The target is a DUF4251 domain-containing protein.

Target sequence: MKRMLVHFLPFLLIQANAQNEFAATAFYTEFRKIHEDAQTGFVQCMGAKRTSEYNELATEYKTKLMLPLADSGKLVVPFSGHPYAIYYFEPDKGRLKIDQRGLNLRDAVVTAFGKPLYARIETILIDNYPFTSTLYFTEPEESRSGAALFRQCIYFYSGKYYLSFEIRGKKE

Starting minibinder sequence: MKKKAKKVTVTMYKLKPGSSEPTVLKEVDRENVDVEVYFPGENPDYPNGFYFKDPDSKPFDLADAE

In silico complex, binder last:
Amino acid sequence: MKRMLVHFLPFLLIQANAQNEFAATAFYTEFRKIHEDAQTGFVQCMGAKRTSEYNELATEYKTKLMLPLADSGKLVVPFSGHPYAIYYFEPDKGRLKIDQRGLNLRDAVVTAFGKPLYARIETILIDNYPFTSTLYFTEPEESRSGAALFRQCIYFYSGKYYLSFEIRGKKE
Amino acid sequence: MKKKAKKVTVTMYKLKPGSSEPTVLKEVDRENVDVEVYFPGENPDYPNGFYFKDPDSKPFDLADAE
């Protein structure tokens, strides 16, 4: 019966879409915890100070709170601007895997946030490789990058595509 | 470091919890845009490096330039 084959295909697609890799982790809990901590100065996130002798623009700390599935993360406190926690995911030589993870991350972030977000996505082609920066806002007319709560970047570096995600604190 | 971006696309989306279909609010394409590129740590607003700014535009004008 063609209905069986057709239902099987949508069922497979539904199963694949329902398998957002972040949803199978503690992402919603840890994201909310880090975002809440960002509003009060990253007290829970702040770990040991990293060697910052060569970074004249910011002080860096290890982070005690990790986004699930991230390979690494750090807390950055710049001299000017907002502090932020930033998380890096496993890079890949292929773009498709990184793009798919980025879409899954976007969906997980909006779900964990629990209210609509407005995303400004800038895609720029450098040396035939795209760089994508996504800023997340709570208001549709928000225009300044400093007002964004979160930032997601996909970039090509040293032969691989990277995904990073940043949770911003308040500017001091 | 200044570079020439062949294409810059800026898109504004509304994203709702539990929905995988974003609502497109605005989309702007620009070609042959001068941009500035920063190495990691060079600009605290872009700690992972790359910074994509048209030197002759306001920070948000790329999203509003039509």
């Amino acid at each position: 019966m063609k209905r069986m084959l057709v239902h099987f295909l949508p069922f497979l697609l539904i199963q694949a879409n329902a398998q957002n890799e972040f949803a199978a982790t503690a992402f919603y809990t840890e994201f909310r915890k880090i975002h809440e901590d960002a509003q009060t100065g990253f007290v829970q996130c702040m770990g040991a100070k990293r060697t910052s002798e060569y970074n004249e623009l910011a002080t860096e700390y290890k982070t005690k709170l990790m986004l699930p599935l991230a390979d690494s993360g750090k807390l950055v406190v710049p001299f000017s601007g907002h502090p932020y926690a930033i998380y890096y995911f496993e890079p890949d030589k292929g773009r498709l895997k990184i793009d798919q993870r980025g879409l899954n991350l976007r969906d997980a972030v909006v779900t964990a946030f629990g209210k609509p977000l407005y995303a400004r996505i800038e895609t720029i082609l450098i040396d035939n490789y795209p760089f994508t920066s996504t800023l997340y806002f709570t208001e549709p007319e928000e225009s300044r990058s400093g007002a964004a709560l979160f930032r997601q970047c996909i970039y090509f570096y040293s032969g691989k595509y990277y995904l990073s995600f940043e949770i911003r604190g308040k500017k001091e | 470091m200044k570079k020439k971006a062949k294409k810059v696309t800026v898109t504004m989306y509304k994203l709702k919890p539990g929905s995988s279909e974003p609502t497109v609010l605005k989309e702007v394409d620009r070609e042959n845009v001068d941009v500035e590129v920063y190495f990691p740590g060079e600009n605290p607003d872009y700690p992972n490096g790359f910074y994509f700014k048209d030197p002759d535009s306001k920070p948000f004008d790329l999203a509003d330039a039509e």

All structures and effects described here are computed predictions, not measurements.

The first candidate carries Y13A, in the binder's first strand. Its predicted binding strength is far higher than that of the starting design, which cannot be placed on the target with any confidence. The backbone of A13 now hydrogen bonds to that of target A119, as in paired β-strands. Perhaps the bulky tyrosine keeps the strands apart, while alanine lets them meet. Y13A is carried forward.

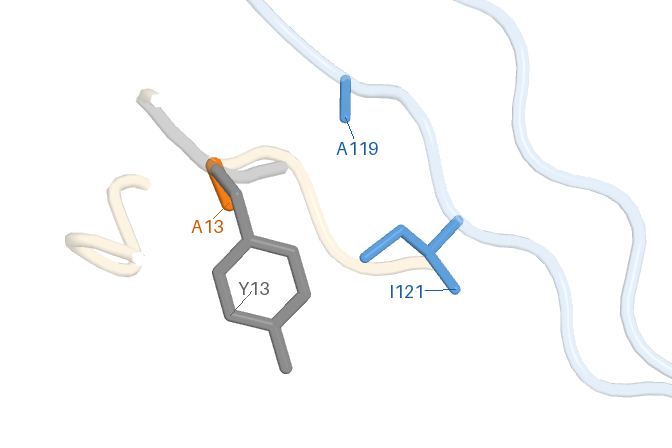
Y13A, with the old side chain in gray, the new one in orange, and target A119 and I121 in blue. Here and below, any dashes link polar atoms that lie close in one sampled model; a bond that most other predictions lack is treated as absent in the text.

With the loop change E42Y, modelled engagement of the target persists essentially unchanged. The glutamate has no stable partner, whereas the tyrosine rests against target Y54. Binder P44 also reaches Y54, and binder F52 meets target I124. Added contacts need not make a better design, and the change is not kept.

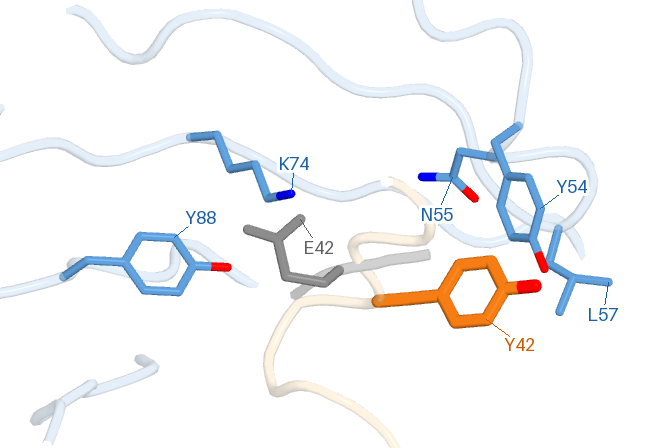
E42Y with target Y54, N55, L57, K74 and Y88.

K53R, in the third strand, gives a candidate predicted to bind about as tightly as the best design so far. Unlike the lysine, the arginine engages the target, forming a salt bridge with its E122. It also lies near the positive charge of target R120, so attraction and repulsion may cancel. The lysine stays.

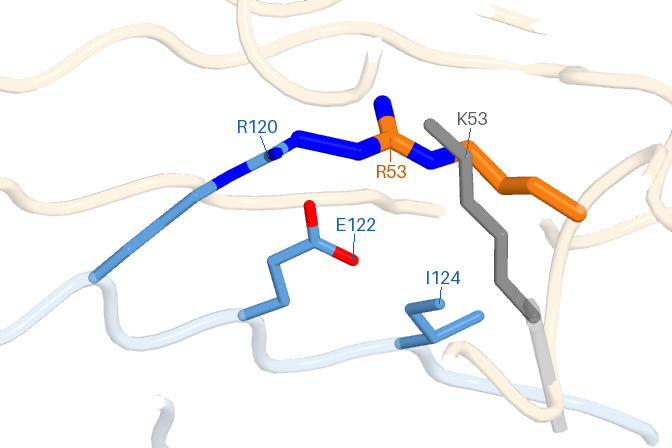
K53R with target R120, E122 and I124.

With K14Y in the first strand, predicted binding stays level. Lysine and tyrosine both lie against target P116 and Y118, so the ring seems only to stand in for the hydrocarbon stem of the lysine. The change is set aside.

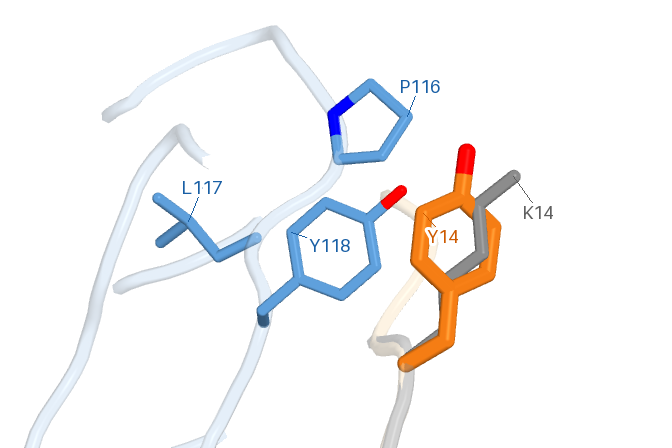
K14Y with target P116, L117 and Y118.

The next candidate has the loop change G41Q, and its computed affinity is maintained. The glycine only grazes the target, while the glutamine hydrogen bonds to target Y155 and lies against Y155, Y157 and Y162. The binder shifts, gaining other contacts but losing those of its P40 with target Y88 and C153, and of its P44 with target L57. The trade appears even, and glycine is retained.

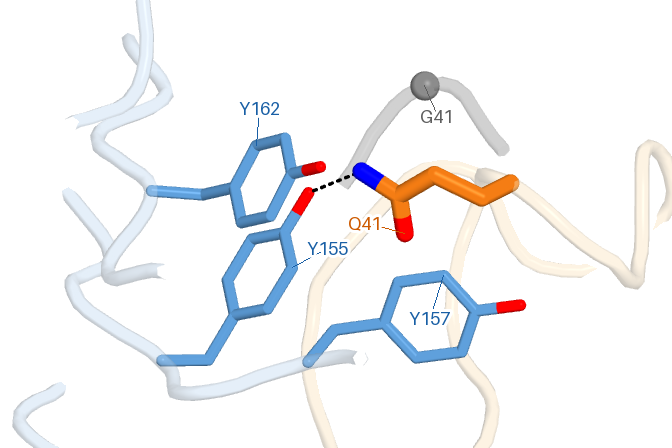
G41Q with target Y155, Y157 and Y162, the old binder overlaid on the new pose.

Under K14L, predicted binding to the target is improved. The leucine keeps the contact with target Y118 but not with P116, and the binder settles differently, bringing its V35 to target I126 and its P44 to target Y54. A compact, branched hydrophobic side chain may fit beside Y118 better than either lysine or tyrosine, though the new pose could also contribute. K14L joins Y13A in the best design so far.

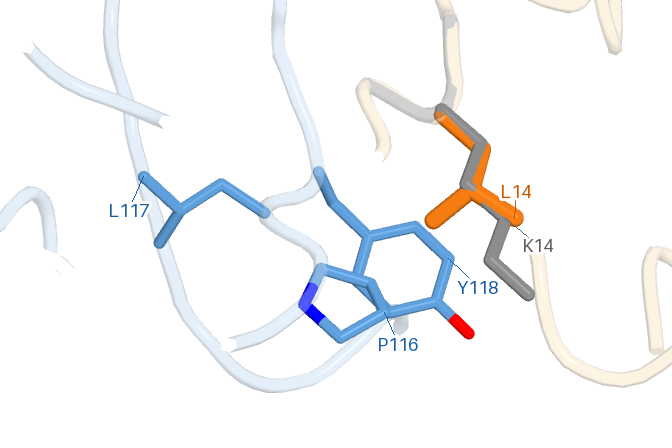
K14L with target P116, L117 and Y118.

For L25P, in the second strand, modelled binding strength is far lower than for the best design so far. The leucine leans on target Y118, and with proline there the binder no longer has a reliable placement. Proline lacks a backbone NH and restricts backbone angles, so it probably distorts the strand as well as removing a hydrophobic contact. The leucine stays.

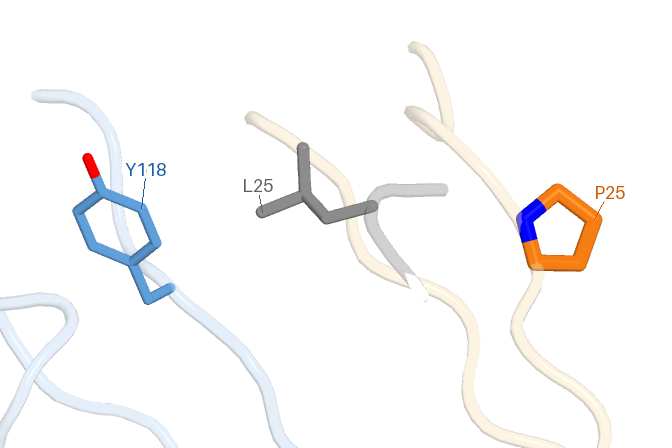
L25P with target Y118, the variant overlaid on the earlier design's pose.

The loop change P59N leaves predicted engagement much as it is. The proline makes no lasting contact, while the asparagine touches target R120. As the binder moves, its Y46 reaches target Y84 and E166, but its V35 and P44 leave target I126 and Y54. Gains and losses seem to balance, and the change is dropped.

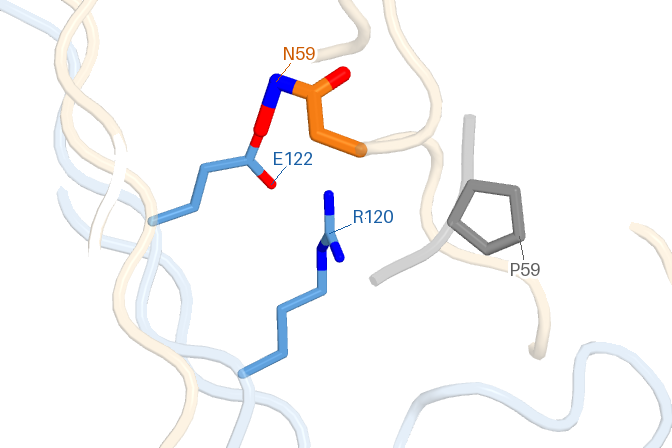
P59N with target R120 and E122, the old binder overlaid on the new pose.

The candidate with F50L, in a loop, is expected to bind less tightly than the best design so far. The phenylalanine sits against target I126 and F131, and the leucine against I124 and F131. New hydrogen bonds from binder P47 and N48 to target R168 do not make up the difference. A broad aromatic ring probably covers this hydrophobic patch better, and F50 is retained.

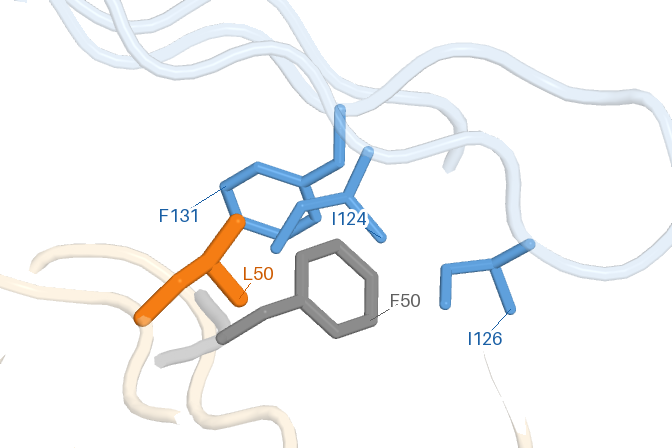
F50L with target I124, I126 and F131.

With T11Y in the first strand, computed binding falls sharply. The backbone hydrogen bond to target I121 survives and the ring reaches target H7, but binder V35 and P44 lose their hold on target I126 and Y54. Threonine is small and favors strands, and a large ring here may disturb how the rest of the binder sits. The change is discarded.

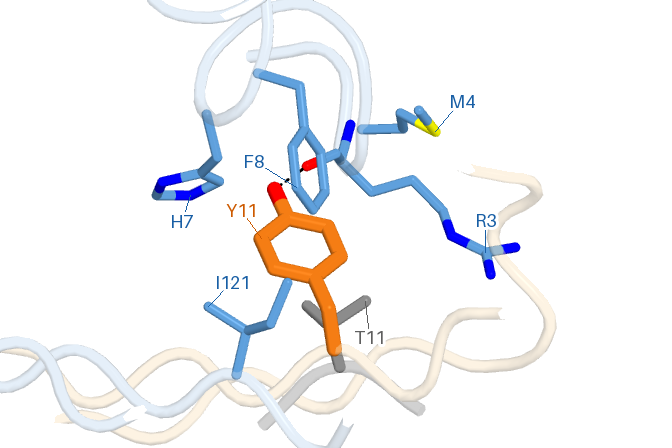
T11Y with target R3, M4, H7, F8 and I121.

V8F, in the same strand, maintains the predicted affinity. The valine touches target I124, and the larger phenylalanine extends to E122 as well. The binder repositions, gaining loop contacts with target Y54 and Y84 while losing others, including the salt bridge from its K3 to target D127. The ring brings no net benefit, so valine stays.

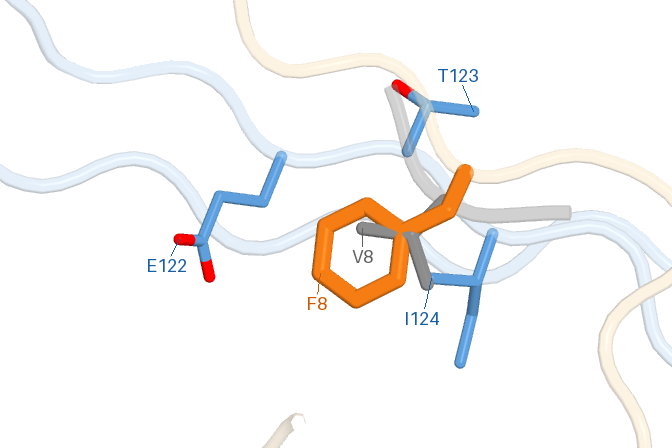
V8F with target E122, T123 and I124.

Under the loop change P47D, modelled binding is impaired. The proline rests on target Y84 and I86, whereas the aspartate hydrogen bonds to target H82 and forms a salt bridge with R168. The pose changes, and binder K6, V35 and P44 lose contacts. Polar groups must shed water to pair up, which may make them a poor exchange for nonpolar packing. The proline is kept.

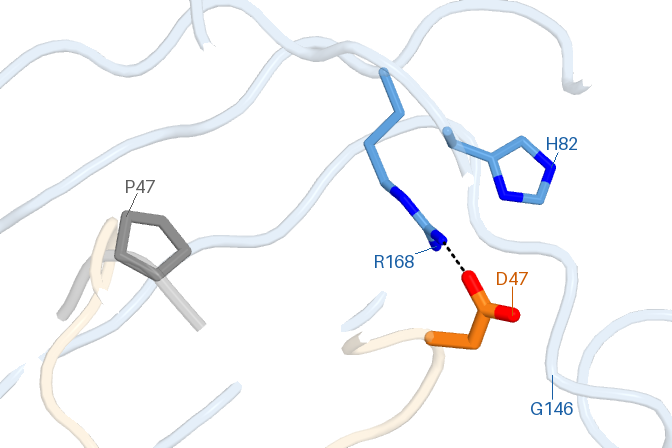
P47D with target H82, G146 and R168, the old binder overlaid on the new pose.

Predicted binding strength for P59H seems level with the best design so far. Neither residue at this loop position holds a contact with the target, and losing the hydrogen bond from the backbone of binder S20 to target R106 has no evident cost. Like asparagine, histidine is tolerated here but not adopted.

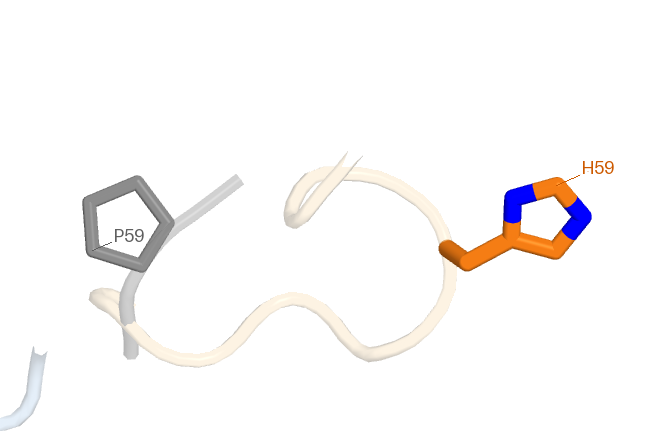
P59H, the old binder overlaid on the new pose, with no target residue close enough to draw.

With the loop change D54I, computed engagement of the target intensifies. The aspartate has no consistent partner, but the isoleucine nestles against target E122 and I124. It plausibly helps by covering nonpolar surface and removing a negative charge near a glutamate. The binder also shifts, so that its Y46 meets target Y84 and hydrogen bonds to R151 and E166, while its K3, K6 and V35 give up contacts with target D127, N128 and I126. D54I is carried forward with Y13A and K14L.

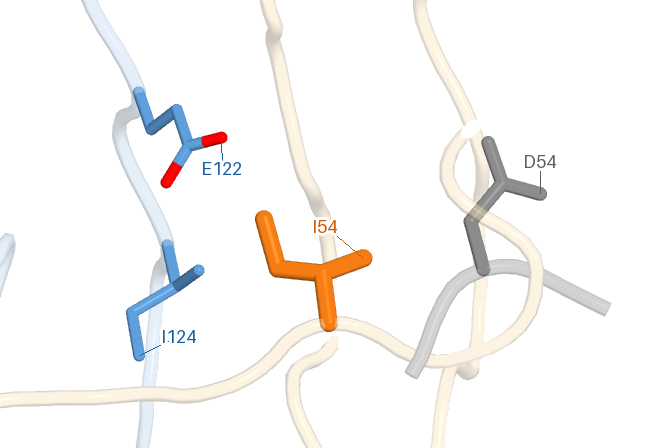
D54I with target E122 and I124, the old binder overlaid on the new pose.

I54K, at the same position, is predicted to make the binder hold far less tightly than the best design so far. The lysine finds no stable contact, even with the oppositely charged target E122. The pose changes, and binder Y46 loses target Y84, R151 and E166. Since both charged residues fare worse than isoleucine, hydrophobic contact is probably what counts here. The isoleucine stays.

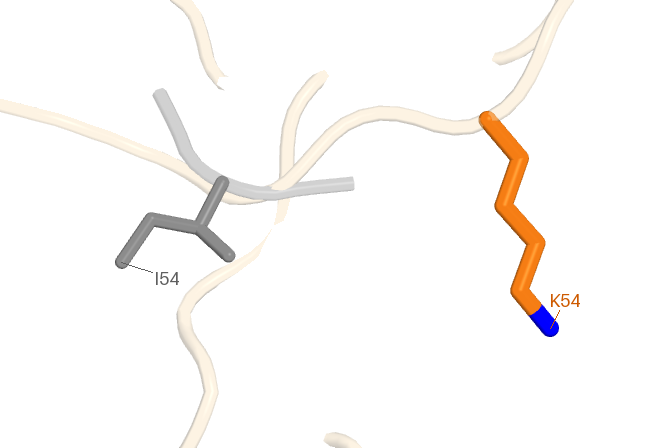
I54K, the old binder overlaid on the new pose, with no target residue close enough to draw.

The G41A candidate's modelled affinity decreases. In this loop, glycine brushes target Y54 and alanine only brushes target Y157, while binder Y46 again loses its partners. Alanine may reshape the loop without offering anything in return. Size alone is an unlikely explanation, because the larger glutamine is tolerated in an earlier design, where it makes contacts of its own. Glycine is retained.

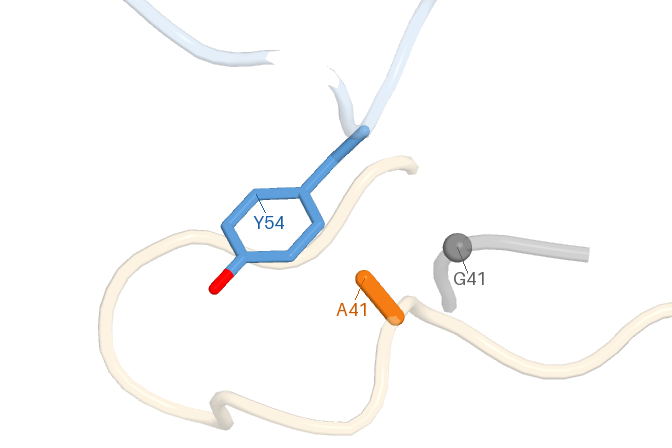
G41A with target Y54, the old binder overlaid on the new pose.

Under S19H, in the loop after the first strand, predicted binding is preserved. Serine and histidine each make only glancing contact with target D107, which suggests a position on the rim of the interface. The change is not kept.

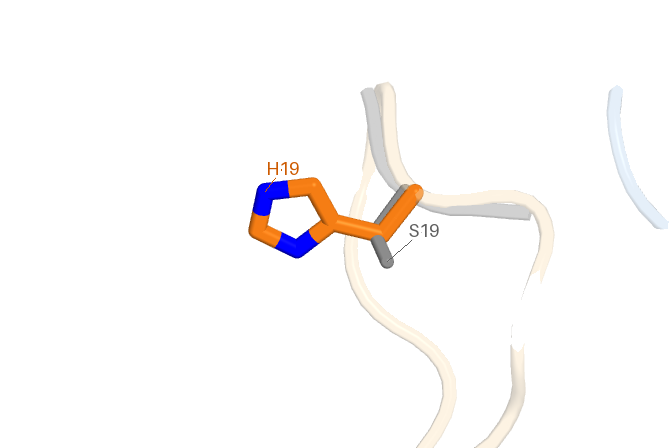
S19H, with no target residue close enough to draw.

For L15A, in the first strand, computed binding strength seems level with the best design so far. The leucine touches target R106, V110, A119 and Y136, of which alanine keeps only V110. The backbone hydrogen bond to target L117 remains, however, and new contacts from binder K16 and P22 to target P116 and R106 may compensate. The leucine stays.

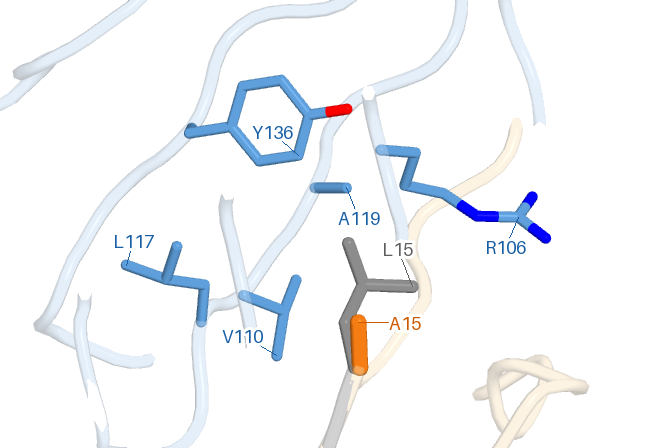
L15A with target R106, V110, L117, A119 and Y136.

With the loop change D61S, predicted engagement remains about the same. The aspartate has no settled contact, the serine skims target E141, and the backbone of binder F60 gains a hydrogen bond to target S143. These additions seem to count for little, and the change is set aside.

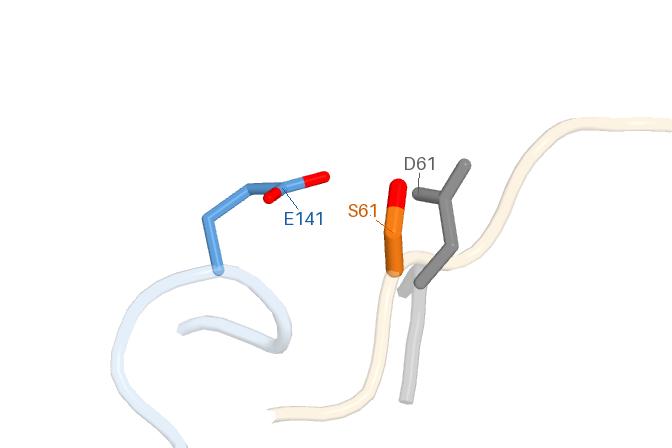
D61S with target E141.

The best design overall combines Y13A, K14L and D54I. It ranks far above the starting design, and its interface is predicted with confidence.

Final sequence: MKKKAKKVTVTMALLKPGSSEPTVLKEVDRENVDVEVYFPGENPDYPNGFYFKIPDSKPFDLADAE

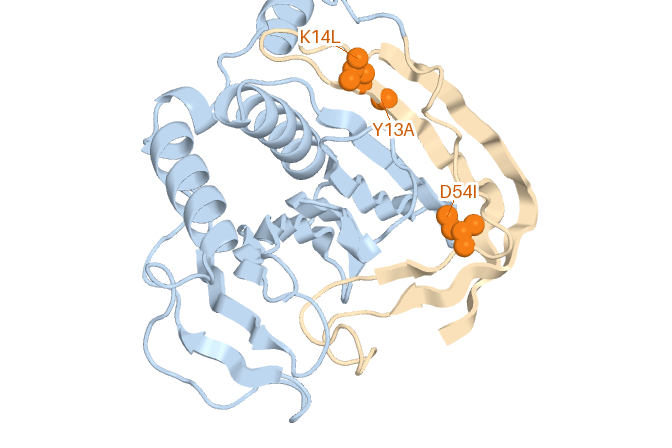
The final complex, with the target in pale blue, the binder in pale orange, and the side chains changed by Y13A, K14L and D54I as orange spheres.

The predictions favor a binder whose first strand pairs with target residues L117 to L125, through the backbones of binder positions 6, 7, 9, 11, 13 and 15. Small side chains suit positions 11 and 13, where threonine and alanine do far better than tyrosine. Leucines at binder positions 14 and 25 supply hydrophobic contact with target Y118.

Beyond the paired strands, the predictions favor isoleucine at binder position 54, against target E122 and I124, and an aromatic ring at position 50, against target F131, which binder F39 and F52 also touch. Glycine at 41 and proline at 47 suit the binder loop carrying Y46, whose hydrogen bonds to target R151 and E166 feature in the best design but are not tested on their own.

The changes to avoid in the binder are bulky rings at 11 or 13, proline in the strand at 25, a charge at 54, aspartate at 47, alanine at 41 and leucine at 50. Positions 8, 15, 19, 42, 53, 59 and 61 tolerate the changes tried, but even where these add contacts, predicted binding is no stronger.